Target, a bacterial CHC2 zinc finger domain-containing protein: IPERFLDELIARTDLVDLVSESVHLTKKGSSYWGCCPFHSEKTPSFHVVPDRQIYKCFGCGKGGGAINFVMELENLSFREA

Starting antibody Fv, its heavy and light chains each numbered sequentially: VH: QVQLQESGPGLVKPSQTLSLTCSFSGFSLSTLGRGVGWIRQPSGKGLEWLAHITWKDFKGYNPSLKSRLTISKDTSKNQVSLKITSVTAADTAVYFCAHANLEELSFDYWGQGTLVTVSS VL: DIQMTQSTSSLSASVGDRVTITCRASQSILRVLNWYQQKPGKAVKLLIYYADKLQSGVPSRFSGSGSGTDYTLTISSLQQEDFATYFCQQDLDKHYTFGQGTKLEIK

In silico complex, binder last:
Amino acid sequence: IPERFLDELIARTDLVDLVSESVHLTKKGSSYWGCCPFHSEKTPSFHVVPDRQIYKCFGCGKGGGAINFVMELENLSFREA
Amino acid sequence: QVQLQESGPGLVKPSQTLSLTCSFSGFSLSTLGRGVGWIRQPSGKGLEWLAHITWKDFKGYNPSLKSRLTISKDTSKNQVSLKITSVTAADTAVYFCAHANLEELSFDYWGQGTLVTVSS
Amino acid sequence: DIQMTQSTSSLSASVGDRVTITCRASQSILRVLNWYQQKPGKAVKLLIYYADKLQSGVPSRFSGSGSGTDYTLTISSLQQEDFATYFCQQDLDKHYTFGQGTKLEIK
């Protein structure tokens, strides 16, 4: 499968649905919060904004969209392997 | 209504620690999705973000200044404090605090700013 | 860190002009870009957030556009009170960065 086609498919995926596969999200106001999957934390600091399809972690500072999320998870899984 | 006001010493000698306080009203830093940031502007220059603190006490610092910055909050007093150690003339600036709207990802309300001059 | 560049440091314009101010990010910021207005002696004012959303209380002659790395602020019919310095700012990562500012002056 061409990488550009995969990137397009990921970019069309709803970010809340995508993140929810790895992170327990709780709706607070107009957005979602959970514990960041990219660093160790016990207190939710990972913010997902459904209207904008972006996330931002206020603990580690990582932010992006669906493609960035998948790339960060792949990077993390590779290092742990 | 959201209001913020900075207070500081006005004049600080080189090598000393600059202490700034942001007093605010119209919101609480115990409320989800709220934060306070510090931004400065040297005379005739642009805006430089220094630090922020969130309702959960998560902190971020400008990496070029991180070793010199300490941010803290007192939620019961509606105050946020910033300390800058080992100041030089390059730290002369107007210092602003601003409400960080973490749901909209912006600094939507700012204080008027307070001038701090570093001089012998 | 994400660098924000406003290539024009000052612009001269007349009341009634259409004015466009540009901002470029060193990498994609996914439209997480804000515009601020600064006038001497006044608090900094948020105008636009998320590239094109108008902040409450801001006149509709202000608009924003852009995606990826390239963003613009447009004033459709310049008013006397619009002469100010305008800053763009990215809020995608925790190391918030501002453009250098564009000063809009009376011609």

All structures and binding outcomes here were predicted by a computational model, not measured.

## Candidate 1

Heavy G60→M, in CDR-H2, was predicted to improve binding over the starting design and became the baseline. Glycine had made no steady contact, whereas methionine reached target G61. Light L92 also took over a backbone hydrogen bond to target K56 from light D91, while some packing on target R52 and I54 was lost.

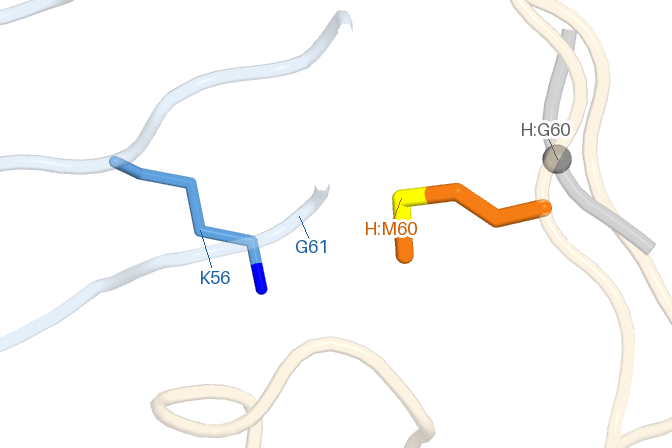
Heavy G60→M, with the old residue in gray, the new in orange, and target K56 and G61 in blue. Dashes in these pictures mark polar contacts in a single prediction; only those that persist from model to model count as bonds in the text.

## Candidate 2

Light D91→P, in CDR-L3, greatly improved predicted binding and was kept. The aspartate had only grazed target K56 in the baseline; proline formed a backbone hydrogen bond to it, perhaps because its ring held the loop in a suitable shape. Elsewhere, light D52 gained a salt bridge with target R52, and heavy T54 met target F58.

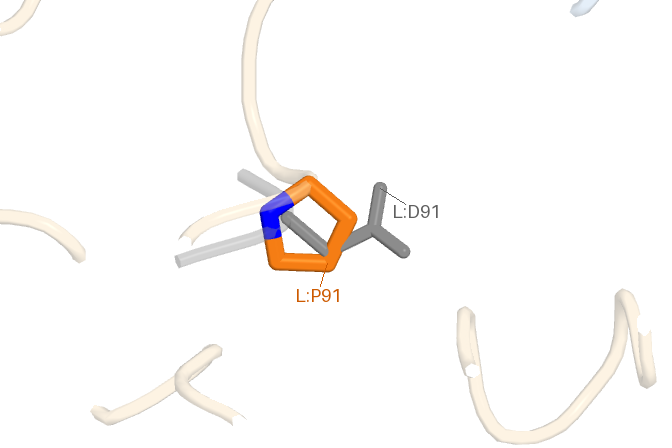
Light D91→P, with no target residue near enough to be drawn.

## Candidate 3

Light L92→I left predicted binding essentially unchanged, and the baseline stood. Isoleucine preserved this CDR-L3 position's backbone hydrogen bond to target K56 and its packing on G63. Added contacts with target I54 and G64 brought no evident benefit.

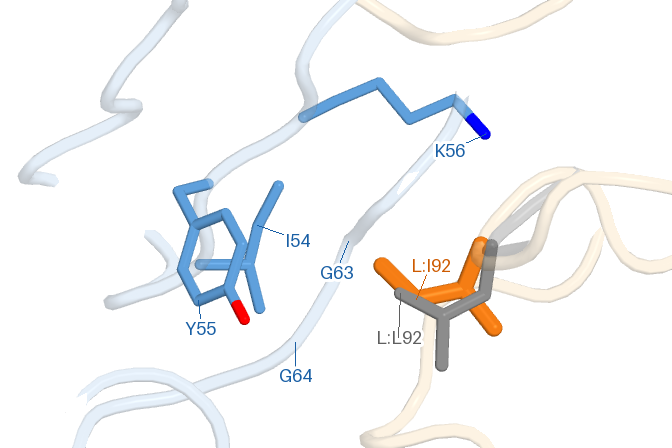
Light L92→I beside target I54, K56, G63 and G64.

## Candidate 4

Light L30→V, in CDR-L1, made little difference to predicted binding and was not adopted. Leucine had rested against target I54 and G64, while the shorter valine only brushed I54, G65 and N68. Close packing here therefore seemed dispensable.

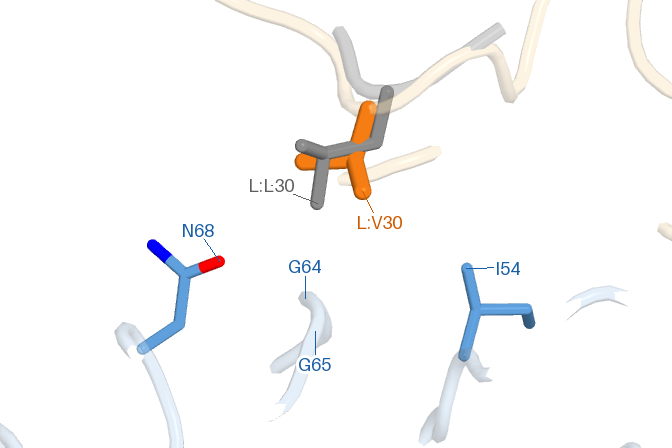
Light L30→V with target I54, G64, G65 and N68.

## Candidate 5

Heavy L102→A / light L92→I made the design more likely to bind, by the model, and both edits entered the baseline. In CDR-H3, alanine kept leucine's contact with target F58 and added W33, although heavy E103 lost target H47. Light I92 added packing on target G64. Since the light edit alone had been neutral, the gain probably came from the alanine or the pairing; a smaller side chain may have let the loop settle against both aromatic rings.

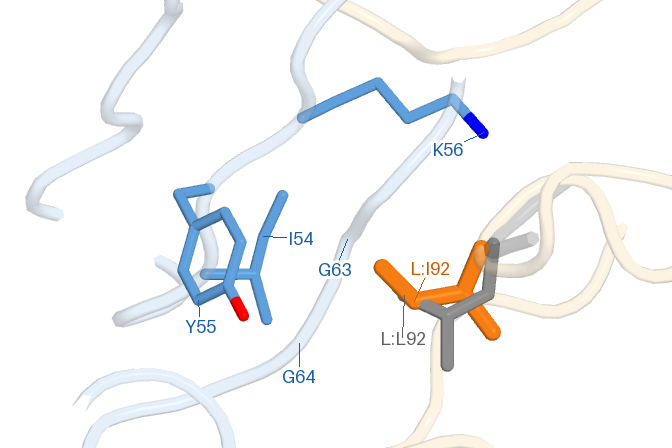
Light L92→I, one of the paired edits, with target I54, K56, G63 and G64.

## Candidate 6

Light Y50→E, in CDR-L2, was predicted to impair binding severely and was discarded. Glutamate retained the backbone hydrogen bond and packing with target R52 and added a salt bridge to it. However, it lost tyrosine's contact with target I54 and placed a negative charge near target D51. Repulsion and the missing ring plausibly outweighed both this salt bridge and another gained between light K53 and target D51.

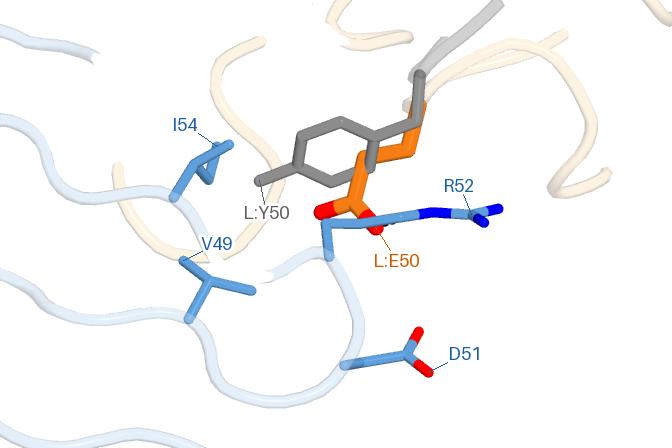
Light Y50→E among target V49, D51, R52 and I54.

## Candidate 7

With heavy F58→M / light I92→G, predicted binding was sharply reduced, and neither edit was kept. Methionine in CDR-H2 still lay against target F58 and also reached G59. Glycine gave up the backbone hydrogen bond to target K56 and the packing on G63 and G64, while light Y50 lost target I54. These losses suggested a loosened CDR-L3, though neither edit was tested alone.

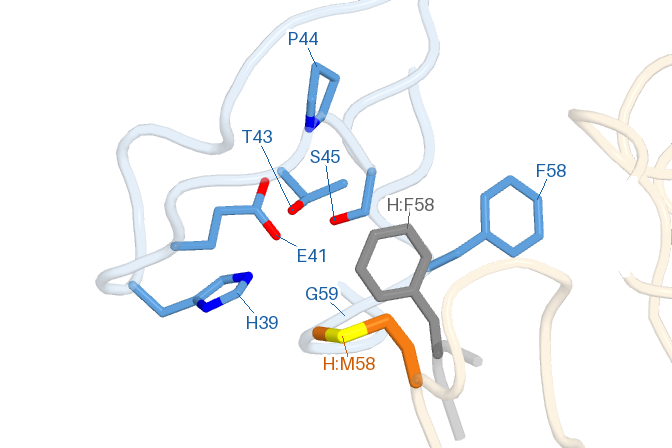
Heavy F58→M near target residues including S45, F58 and G59.

## Candidate 8

Light D52→S, in CDR-L2, left the design about as likely to bind, by the model, so the aspartate stayed. Serine made no lasting contact, removing the salt bridge with target R52, and light Y50 lost target I54. Either these contacts mattered little, or a new hydrogen bond between the backbones of light I92 and target G63 compensated.

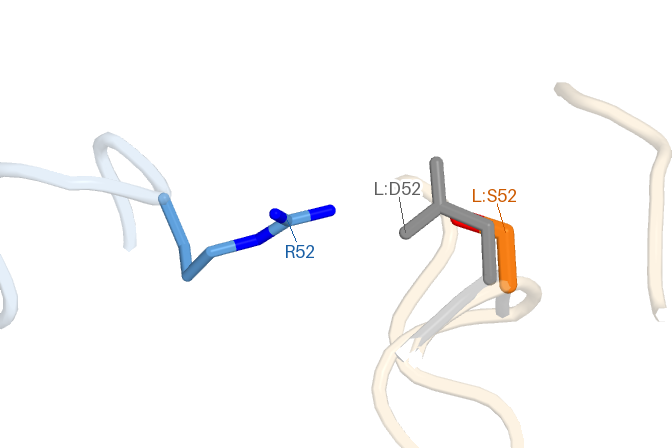
Light D52→S beside target R52.

## Candidate 9

Heavy M60→L had no clear effect on predicted binding, and methionine was retained. By this stage it only skimmed target G61, whereas leucine packed against target F58, C60 and G61. Either hydrophobic side chain apparently sufficed.

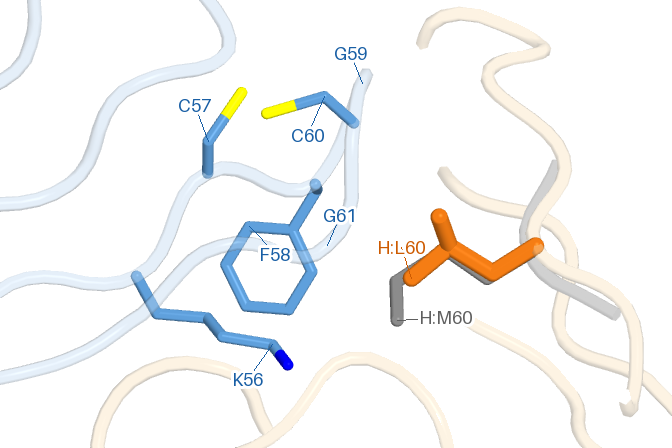
Heavy M60→L along the target stretch from K56 to G61.

## Candidate 10

Heavy K59→R / light Y96→R made binding much less likely, by the model, and the pair was dropped. Neither residue at heavy position 59 steadily touched the target. In CDR-L3, a tyrosine in faint contact with target K56 and F58 gave way to a positive charge close to that lysine. Repulsion was the likeliest explanation, although the edits were not separated.

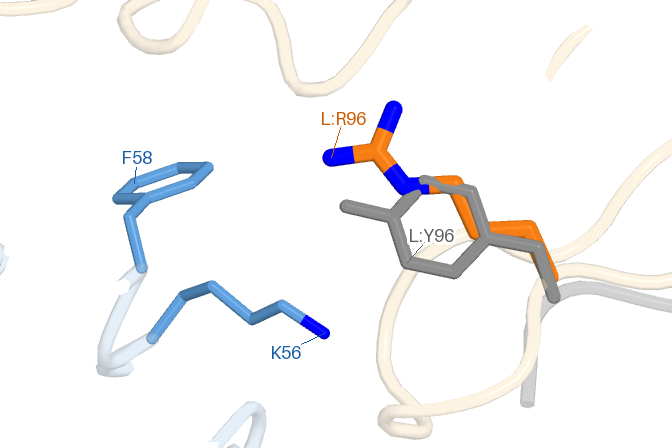
Light Y96→R with target K56 and F58.

## Candidate 11

Light I92→D reduced predicted binding and was not carried forward. Aspartate lost the backbone hydrogen bond to target K56 and the packing on G63 and G64, and it formed no salt bridge with the lysine. Light L30, light Y50 and heavy L105 also lost packing. The glycine patch appeared to suit a nonpolar side chain better than a carboxylate, which is costly to remove from water.

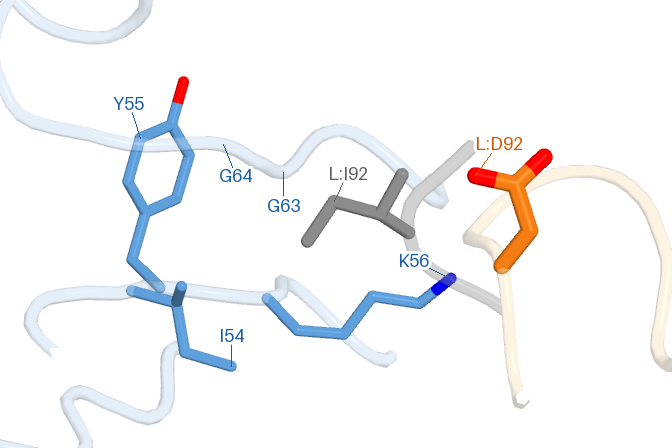
Light I92→D beside target I54, K56, G63 and G64.

## Candidate 12

Heavy F58→N / light H95→Y was predicted to improve binding and became the baseline. Asparagine maintained contact with target F58 and added G59, while heavy T54 lost target F58. Light position 95, in CDR-L3, had no steady contact before or after. Methionine at heavy position 58 had touched the same target residues in candidate 7, so the contacts did not explain the gain, and neither edit could be credited alone.

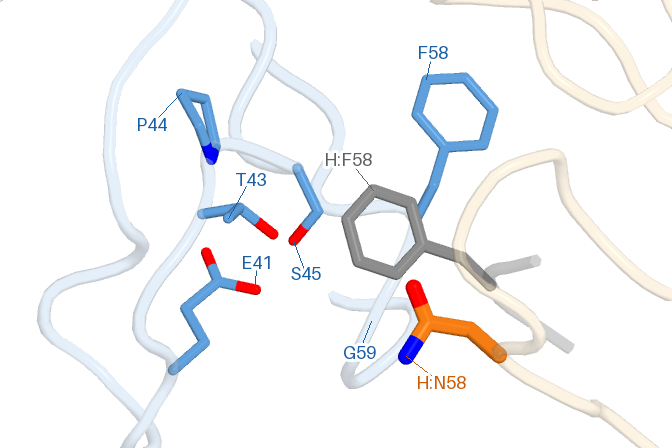
Heavy F58→N near target residues including S45, F58 and G59.

## Candidate 13

After heavy A100→G, predicted binding was about the same, and the baseline was retained. Neither residue at this CDR-H3 position engaged the target, and new packing between light K53 and target R52 gave no apparent advantage.

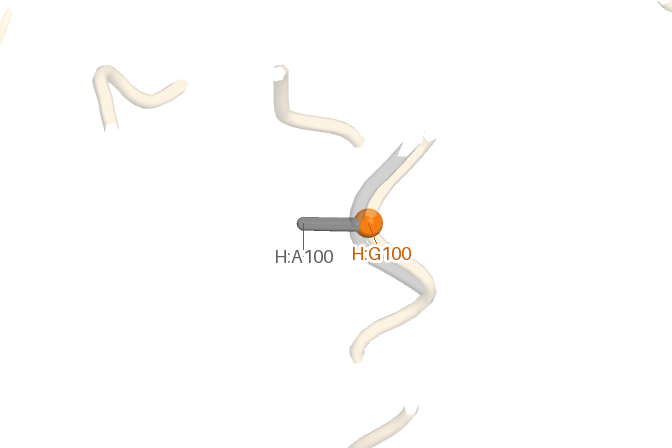
Heavy A100→G, with no target residue close enough to show.

## Candidate 14

Light D52→I / light I92→L was predicted to impair binding and was set aside. Leucine reproduced the contacts of light I92, but light I52 lost the salt bridge with target R52. Backbone hydrogen bonds from light Y50 to target R52 and from light D93 to target K56 also disappeared, although light K94 gained one to target G61. Losing the salt bridge had been tolerated with serine, so the backbone changes may have mattered more.

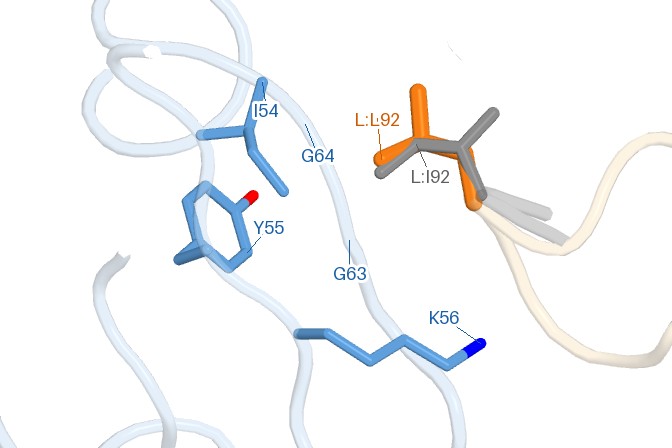
Light I92→L with target I54, K56, G63 and G64.

## Candidate 15

Heavy S106→A, in CDR-H3, left predicted binding effectively unchanged and was not taken up. Neither side chain made a steady target contact, consistent with the hydroxyl contributing little.

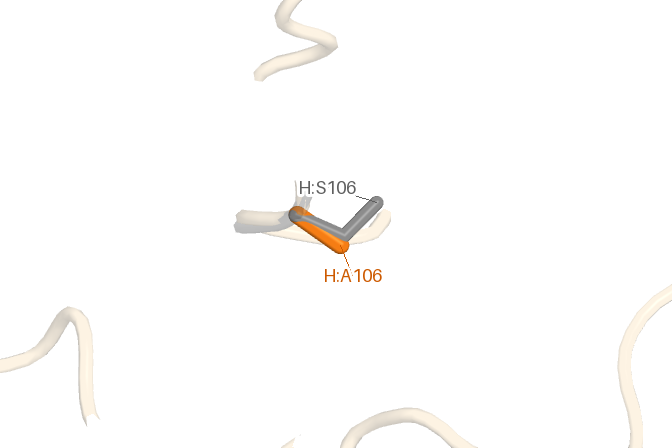
Heavy S106→A, with no target residue within drawing range.

## Candidate 16

Heavy L32→Y / light K94→F made the design less likely to bind, by the model, and the baseline stood. In CDR-H1, tyrosine kept the packing on target W33, added K28, and hydrogen-bonded to both. In CDR-L3, packing on target G61 gave way to a backbone hydrogen bond. Meanwhile, heavy K56 lost its salt bridge with target E41 and its hydrogen bond to the target T43 backbone, and heavy W55 lost target F58. These indirect losses may have outweighed the gains.

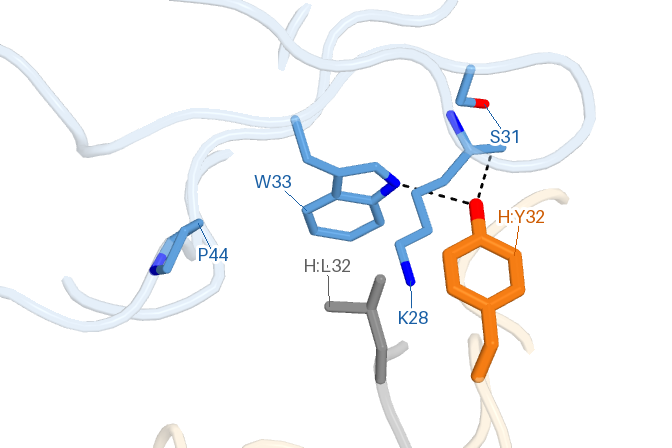
Heavy L32→Y among target K28, S31, W33 and P44.

## Final design

Candidate 12 was the best overall, with predicted binding greatly improved over the start and a confidently modelled interface. It carried heavy F58→N / G60→M / L102→A and light D91→P / L92→I / H95→Y.

Final sequence: VH: QVQLQESGPGLVKPSQTLSLTCSFSGFSLSTLGRGVGWIRQPSGKGLEWLAHITWKDNKMYNPSLKSRLTISKDTSKNQVSLKITSVTAADTAVYFCAHANAEELSFDYWGQGTLVTVSS VL: DIQMTQSTSSLSASVGDRVTITCRASQSILRVLNWYQQKPGKAVKLLIYYADKLQSGVPSRFSGSGSGTDYTLTISSLQQEDFATYFCQQPIDKYYTFGQGTKLEIK

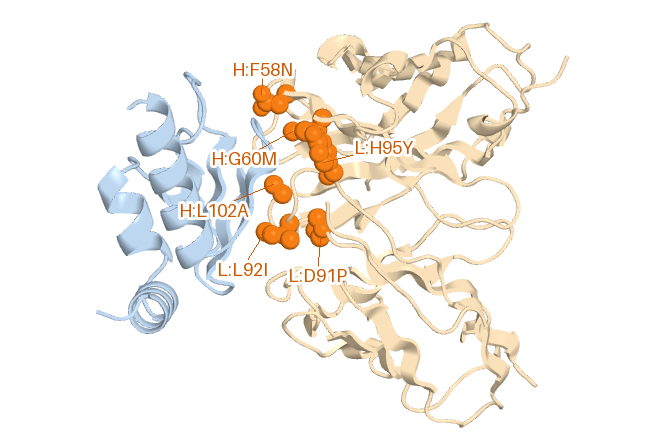
The final complex, with the target in pale blue, the binder in pale orange and the changed side chains as orange spheres.

## What the predictions favored

The predictions favored a CDR-L3 that held target K56 through backbone hydrogen bonds from light P91, I92 and D93. Proline gave the clearest single-edit gain, and light position 92 preferred isoleucine or leucine against target G63 and G64. Aromatic light Y50 covered target R52 and I54, whereas the light D52 salt bridge was replaceable.

In the heavy chain, W55 and a small A102 packed on target W33 and F58, with heavy L32 and N58 alongside. Positively charged heavy K56 engaged target E41 and T43, and heavy position 60 suited methionine or leucine near target G61.

The model disfavored designs that put a negative charge beside target D51, a positive charge beside target K56, or aspartate or glycine at light position 92, though the arginine and glycine evidence came from paired edits. Extra contacts alone did not reliably improve predicted binding, particularly when existing ones were lost.